Mutating a nanobody against a VRR-NUC domain-containing protein

A leucine on a helix near the start of the target chain lies beneath several hydrophobic side chains of the starting nanobody's CDR3 loop. The target is a VRR-NUC domain-containing protein from Pseudomonadota, possibly just one domain of it. All structures and outcomes here come from computer prediction, not measurement.

Target sequence: MENIVKLIEQTAVPGTVIPKPKARGDFIVKGWGRRRGERALVYKIPNHNDERKPYEKGITESEWVAAHNRLNEAGDVTREWFRCALTQCNAEGSCNFTTIGGVFELLGAARYAERGTYVKV

Starting nanobody: QVQLQESGGGLVQAGGSLRLSCAASGRISLINLMGWYRQAPGKERELVATITRPGYTNYADSVRGRFTIARDNAKNTVYLQMNSLNPEDTAVYYCNAVKFDFDSGPLDDYWGQGTQVTVSS

Here is the predicted structure of the unmutated complex.
């Protein structure tokens, strides 16, 4: 298990509120599940039509590693990079981009700089 | 190396309060996450509370609203304020610190030796 994934596992425990720049309601870590054949961090998204049935999305271990590598190599993660590099993650849900950024903010690895951009701290 | 020194444990009556402290010393740069875990006899060690370097907190459901974690960066110390204690809170409480270098990738876990908290009826 890659060290960034281990840190995420220890930090983003079930019930963790994920920082989001302009979200209505809380995006909350559910725990680890499976997506795209891998272990994935699964989180709940507010369903304003039925609060008992939140939406769920997931970001896989390999997707976390790719995002961490991008942050280190480029100094940022951008929505354009996300759409081109993590196509299956984006196809599951475009909000996975701001979840990646929000978790990196929890870790102190990045901060929200502007729409579509998190910069390395 | 990081050394963790716990203090503040003891015997307290149900309904009472106790404050645990954990001072970190040594090579303390890059500590990303600090927290408290507890282990009752015959049970697995469980998460109680965590705080990230930027100050994001998380709590186990069983302690939410009763316990508060805080971090004093000047003293490199984390505190756990425990209010409204009940006998089910009886355990050895362990301080944990996670050190992670985002650039180079090593991750190190450090644990204190534990401090006993006993809540009597």
């Amino acid at each position: 298990m890659e060290n960034i994934v281990k840190l995420i596992e220890q930090t983003a425990v079930p019930g963790t509120v994920i920082p989001k720049p302009k979200a209505r309601g809380d995006f909350i870590v559910k725990g680890w599940g499976r997506r795209r054949g891998e272990r994935a961090l699964v989180y709940k998204i507010p369903n304003h039509n039925d609060e008992r049935k939140p939406y769920e999305k997931g970001i896989t271990e390999s997707e976390w590693v790719a995002a961490h590598n991008r942050l280190n190599e480029a100094g940022d993660v951008t929505r354009e990079w996300f759409r081109c590099a993590l196509t299956q993650c984006n196809a599951e849900g475009s909000c996975n981009f701001t979840t990646i950024g929000g978790v990196f903010e929890l870790l102190g690895a990045a901060r929200y700089a502007e729409r579509g951009t998190y910069v390395k701290v | 190396q990081v050394q963790l020194q716990e203090s503040g444990g003891g015997l307290v009556q149900a309904g009472g309060s106790l404050r645990l402290s954990c001072a970190a010393s040594g090579r303390i740069s890059l500590i990303n996450l600090m927290g408290w875990y507890r282990q009752a006899p015959g049970k697995e060690r469980e998460l109680v509370a965590t705080i990230t370097r930027p100050g994001y907190t998380n709590y186990a459901d069983s302690v939410r609203g009763r316990f508060t974690i805080a971090r004093d960066n000047a003293k490199n110390t984390v505190y756990l304020q425990m209010n409204s204690l009940n006998p089910e809170d009886t355990a050895v409480y362990y301080c944990n610190a996670v050190k992670f270098d985002f650039d180079s990738g090593p991750l190190d876990d450090y644990w204190g030796q534990g401090t006993q908290v006993t809540v009597s009826s």

Residues are numbered sequentially along each chain, not by an antibody scheme. That leucine is target Leu7, and the site also includes its helix neighbours, a loop bearing Val13 and Thr16, and a helix end at Leu106 and Leu107. Every mutation is in the binder, and each variant is built on and compared with the incumbent, the best design so far.

What verdict would you give Asp109 to Asn for binding the target? Favourable; predicted binding goes up. This CDR3 residue hydrogen bonds to target Gln10 in either form, so the contacts do not explain the gain. An uncharged amide may simply suit this spot better than a carboxylate. The variant becomes the incumbent.

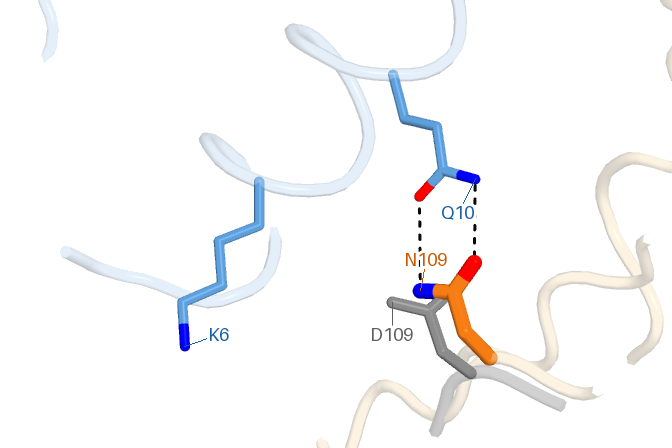
Asp109 to Asn beside target Lys6 and Gln10, with the old side chain gray, the new one orange and target residues blue. Throughout, dashed lines are the polar contacts of just the one model drawn; the description keeps to bonds found in a majority of the models.

If the incumbent acquires Gly105 to Ser, which way would binding move? Probably nowhere; the prediction stays flat. This CDR3 position hydrogen bonds to target Asn3 through its backbone, which serine does as readily as glycine. Gly105 stays.

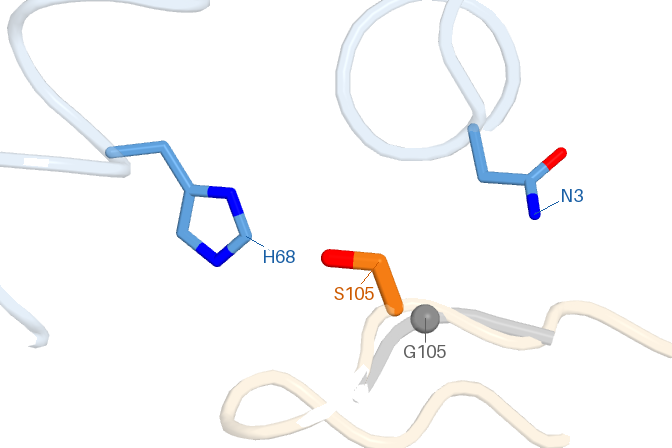
Gly105 to Ser near target Asn3 and His68.

Could you check whether Asn32 to Thr gives the target a stronger partner? Yes, the model predicts a stronger one. Both versions of this CDR1 residue only graze target Leu7 and Leu107, leaving the reason unclear, though threonine's methyl group may be a better neighbour for leucines than an amide is. Thr32 is carried forward.

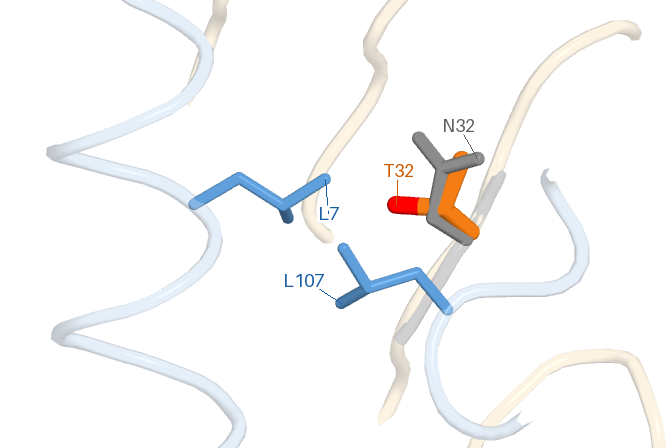
Asn32 to Thr near target Leu7 and Leu107.

In what direction, if any, would Arg53 to Ala move binding? Neither; computed binding stays put. The CDR2 arginine makes no lasting contact with the target in this model, nor does alanine, so little seems to be at stake. The incumbent keeps Arg53.

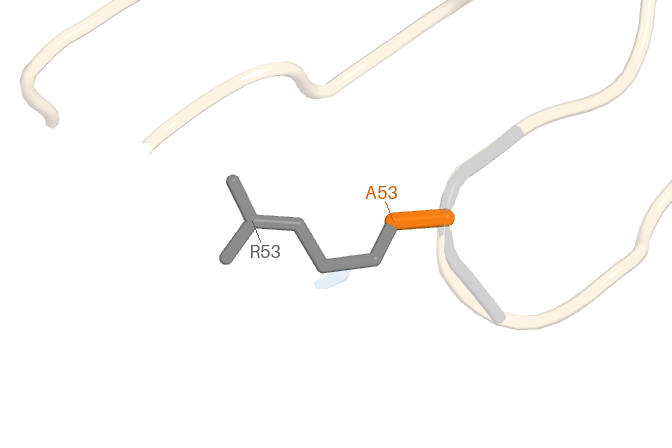
Arg53 to Ala, with no target residue close enough to draw.

Does Ile31 to Met strengthen binding? No, predicted binding stays about the same. Neither side chain at this CDR1 position settles against the target. Elsewhere, binder Phe102 loses contact with target Ile4, at no evident cost. The mutation is set aside.

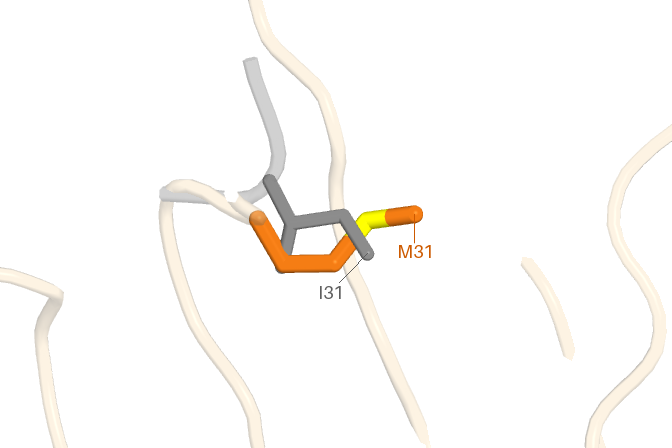
Ile31 to Met, with no target residue within drawing range.

If we mutate Phe100 to Val, do we lose affinity? Yes, predicted affinity falls steeply. The CDR3 phenylalanine ring lies against target Asn3, Ile4, Leu7 and His68, whereas valine reaches only Leu7. Both are hydrophobic, so the likely problem is size: valine cannot span the surface between the two target helices. Phe100 stays.

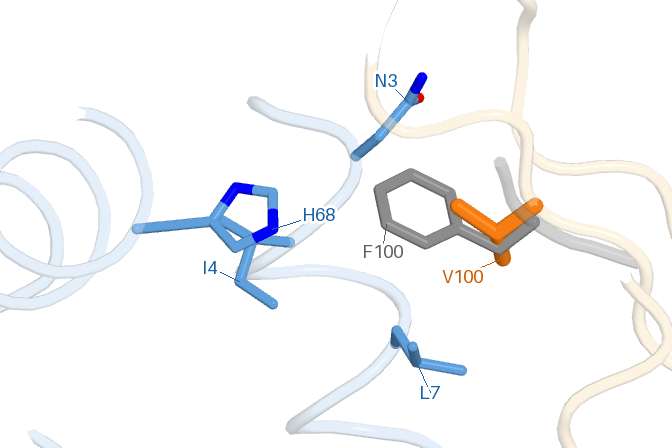
Phe100 to Val among target Asn3, Ile4, Leu7 and His68.

How would you judge Leu30 to Ile, Asn58 to Thr, Leu107 to Phe and Asn109 to Asp together? Very unfavourable; modelled binding goes far down. In CDR2, Thr58 keeps asparagine's hydrogen bond to target Thr16 and its contact with Val13, but no longer packs against Thr16. In CDR3, Phe107 covers target Asn3, Lys6 and Leu7 as leucine does, while Asp109 gives up the hydrogen bond to Gln10. Position 30 stays clear of the target. Undoing the earlier gain at 109 probably contributes, but the blame cannot be apportioned. The incumbent stands.

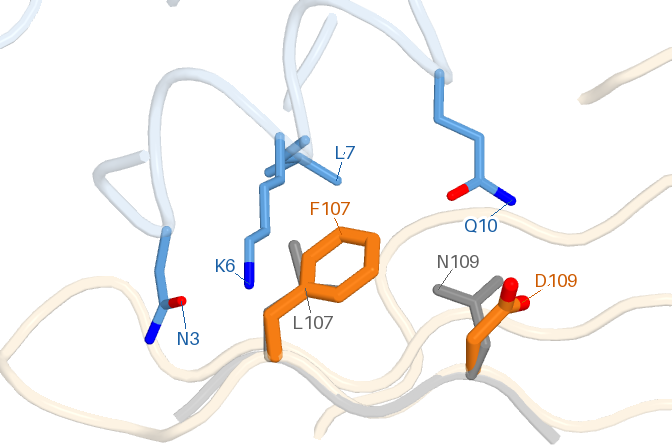
Leu107 to Phe and Asn109 to Asp beside target Asn3, Lys6, Leu7 and Gln10.

Suppose the incumbent acquires only Leu30 to Ile: where would binding go? Most likely nowhere; the prediction is level. Neither isomer at this CDR1 position engages the target, which suggests that the previous loss comes from the other mutations. Leu30 is retained.

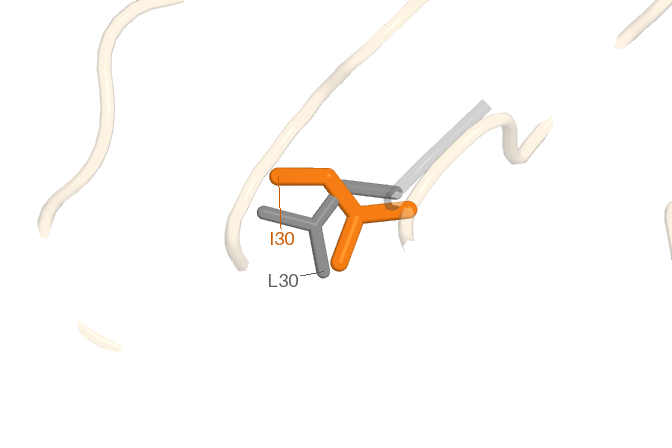
Leu30 to Ile, with no target residue near enough to show.

Would Ser29 to Gly, Leu30 to Ile, Ile31 to Met and Pro106 to Val make a stronger partner for the target? Yes, a stronger one is predicted. The CDR1 positions remain out of steady contact, and valine in CDR3 just brushes target Asn3, as proline does. Nearby, framework Tyr37 gains a hydrogen bond to target Gln10 as Asn109 loses its own, and binder Leu107 leaves target Lys6. The mutations at 30 and 31 are neutral alone, so adding a glycine or removing a proline may let the loops settle differently, but no single mutation can be credited. All four pass into the new incumbent.

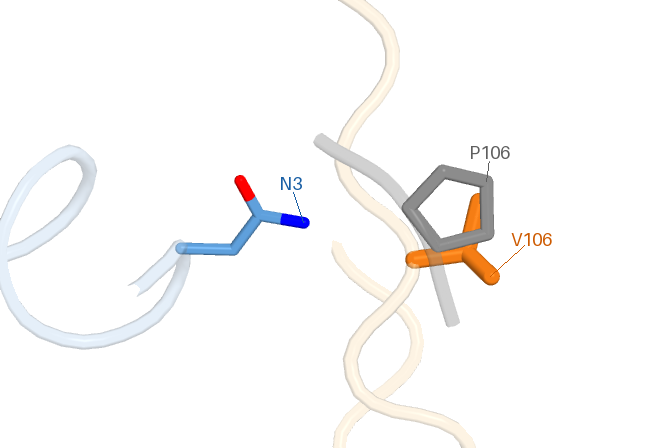
Pro106 to Val near target Asn3.

Which way, if at all, would Pro54 to Tyr move binding? Downward, in the prediction. The compact CDR2 proline rests on target Leu107 and Gly108, while tyrosine keeps only Gly108. Binder Thr52 also loses its packing and hydrogen bond with target Leu106, and Tyr37 its bond to Gln10. The larger ring plausibly pushes CDR2 off the helix end. Pro54 stays.

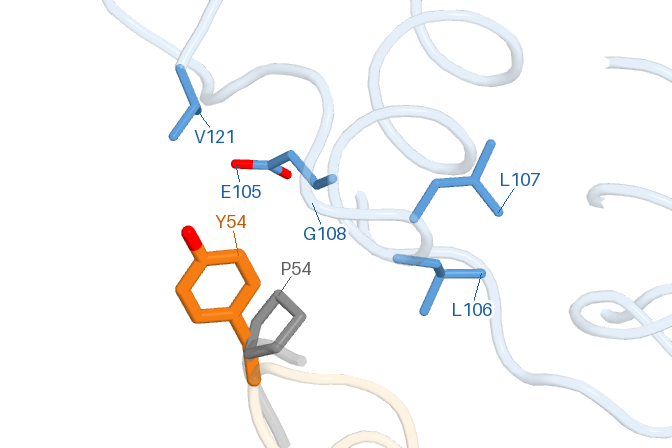
Pro54 to Tyr beside target Glu105, Leu106, Leu107, Gly108 and Val121.

Do Leu33 to Val, Tyr56 to His, Phe100 to Lys and Leu107 to Ile strengthen binding? No, predicted binding is far weaker. The model cannot place this variant reliably, so its contacts are unknown. In the incumbent, Leu33 covers target Gln10 and Thr11, Tyr56 covers Pro19 and Leu106, and binder Leu107 joins Phe100 on Asn3 and Leu7. A charged lysine replacing that ring is a reasonable suspect given the valine result, but it is not tested alone. None is kept.

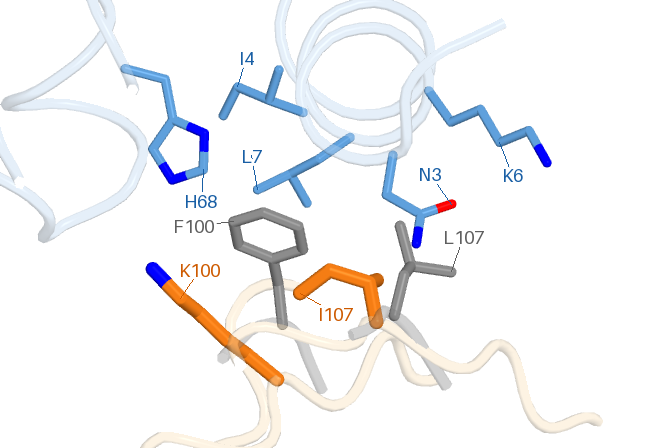
Leu107 to Ile and Phe100 to Lys, laid onto the earlier design's pose near target Asn3, Ile4, Lys6, Leu7 and His68.

If we mutate Tyr56 to Phe, does affinity drop? No, computed affinity holds. Either ring at this CDR2 position sits against target Pro19 and Leu106, so the hydroxyl appears dispensable on this nonpolar patch. The incumbent keeps Tyr56.

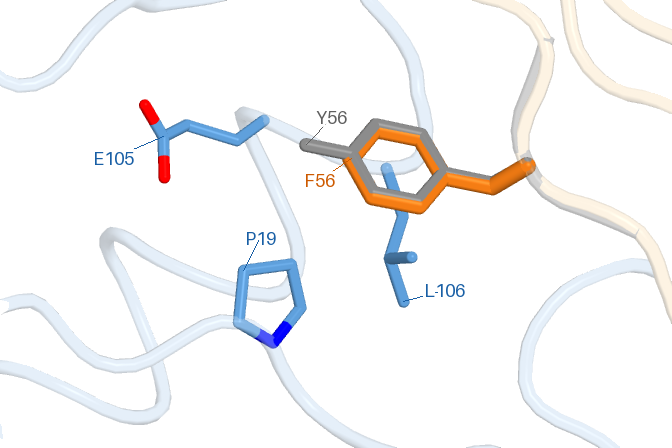
Tyr56 to Phe beside target Pro19, Glu105 and Leu106.

What is your verdict on Thr52 to Phe, Pro54 to Val, Phe102 to Gln and Leu107 to Thr? Strongly unfavourable; predicted binding drops sharply. Phe102 lies on target Leu7, Leu107 and Ala109, with backbone hydrogen bonds to His68 and Asn72, but glutamine holds none of these. Phe52 spreads over target Thr11, Thr16 and Leu106 without threonine's hydrogen bond. Val54 shifts to target Leu106, and Thr107 trades Asn3 for Lys6. Binder Leu33 and Tyr37 let go of Gln10, and Leu47 of Val13, despite new contacts from Asn58 and Val98. The whole binder seems to shift, with no single cause isolated, and the variant is dropped.

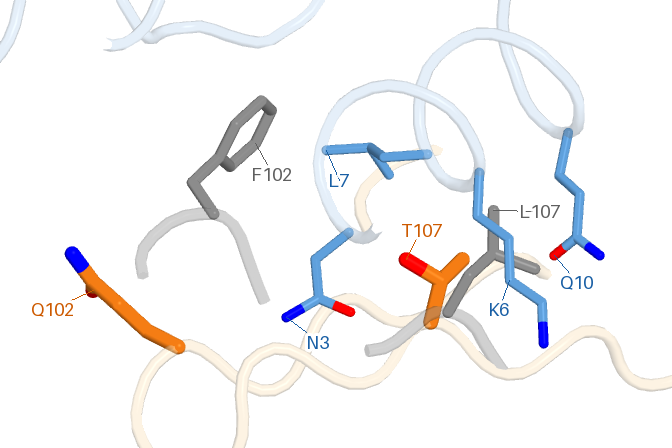
Phe102 to Gln and Leu107 to Thr near target Asn3, Lys6, Leu7 and Gln10, with the old binder laid onto the new pose.

If the incumbent acquires Thr52 to Ala, which way would binding move? Downward, the model suggests. The CDR2 threonine packs against target Leu106 and hydrogen bonds to its backbone. Alanine has no hydroxyl and hardly reaches that residue, so lost bonding or lost bulk could each explain the result. Thr52 stays.

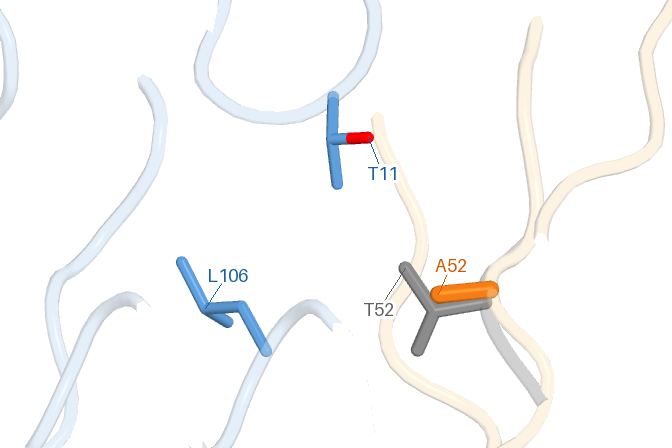
Thr52 to Ala near target Thr11 and Leu106.

Can you tell whether Leu33 to Tyr, Pro54 to Gln, Val106 to Tyr and Asn109 to Leu give the target a stronger partner? They give a much weaker one, by prediction. No dependable binding arrangement emerges. In the incumbent, Val106 and Asn109 only skim the target, but Leu33 fits against target Gln10 and Thr11, and Pro54 against Leu107 and Gly108. Larger side chains might crowd those close fits, though this remains a guess. The incumbent is unchanged.

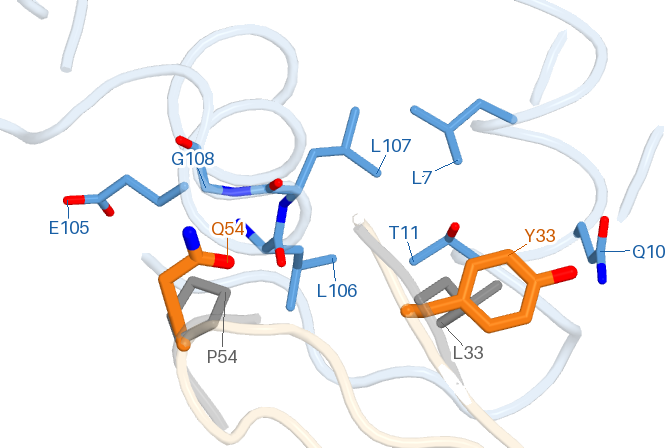
Leu33 to Tyr and Pro54 to Gln, laid onto the earlier design's pose near target Leu7, Gln10, Thr11 and Glu105 through Gly108.

In what direction would Gly29 to Ser, Met31 to Ile, Thr32 to Asn and Asn109 to Asp move binding? Downward, as computed. All four restore starting residues. Thr32 by now packs against target Leu7, which asparagine only grazes. Positions 29 and 31 remain off the target and 109 still barely meets Gln10, but binder Tyr37 and Asn96 both lose hydrogen bonds to that glutamine. The loss fits the earlier individual gains at 32 and 109, without separating them. The reversions are rejected.

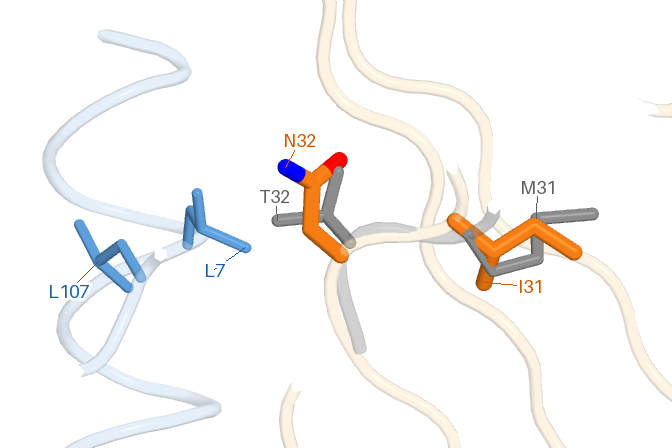
Thr32 to Asn and Met31 to Ile near target Leu7 and Leu107.

Does Thr52 to Val strengthen binding? No, modelled binding gets much weaker. Valine has nearly threonine's shape, with a methyl in place of the hydroxyl. It loses the hydrogen bond to the backbone of target Leu106 and only brushes Thr11, Leu106 and Leu107. Binder Pro54 lifts off the target and Tyr37 releases Gln10, while new bonds from Arg53 to the Glu105 backbone and Asn109 to Gln10 do not compensate. Since alanine also loses ground, the hydroxyl appears to matter more than bulk, and valine may fare worse by forcing a methyl against a polar backbone. Thr52 stays.

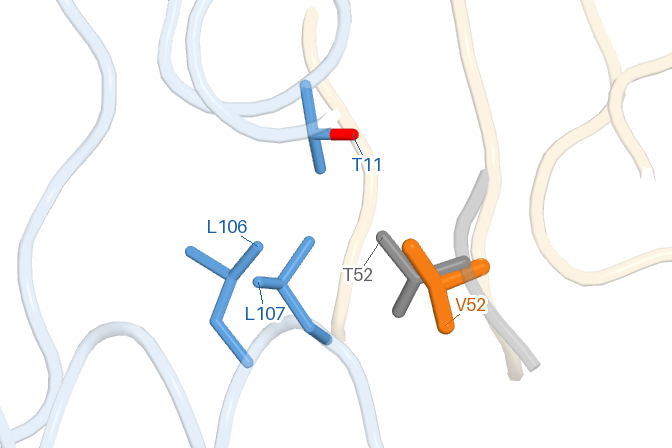
Thr52 to Val beside target Thr11, Leu106 and Leu107.

The best design overall carries Ser29 to Gly, Leu30 to Ile, Ile31 to Met, Asn32 to Thr, Pro106 to Val and Asp109 to Asn. It is predicted to bind far better than the start, with a confidently modelled interface.

Final nanobody: QVQLQESGGGLVQAGGSLRLSCAASGRIGIMTLMGWYRQAPGKERELVATITRPGYTNYADSVRGRFTIARDNAKNTVYLQMNSLNPEDTAVYYCNAVKFDFDSGVLDNYWGQGTQVTVSS

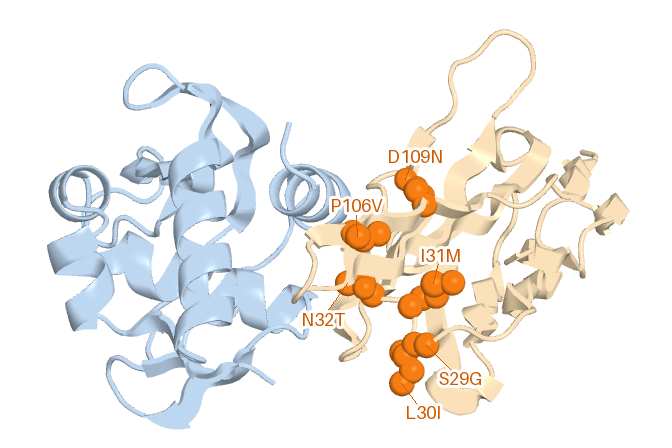
The whole final complex, with the target pale blue, the binder pale orange and side chains that differ from the start as orange spheres.

The predictions favour hydrophobic cover around target Leu7, with a large ring at binder position 100, accompanied by Phe102 and Leu107, whose individual worth is untested. At the helix end around target Leu106, they favour a small hydroxyl-bearing residue at binder position 52, a compact proline at 54 and either tyrosine or phenylalanine at 56. Threonine is preferred to asparagine at 32, and uncharged asparagine to aspartate at 109. The best model also has Leu33 against target Gln10 and Thr11, hydrogen bonds from Tyr37 and Asn96 to Gln10 and from Asn58 to Thr16, and a salt bridge from Asp103 to target Lys120.

The substitutions tried singly at binder positions 30, 31, 53 and 105 make little predicted difference. The predictions argue against shrinking Phe100, removing the hydroxyl of Thr52 or putting a bulky ring at 54, and, less certainly, against polar or charged replacements for the CDR3 phenylalanines.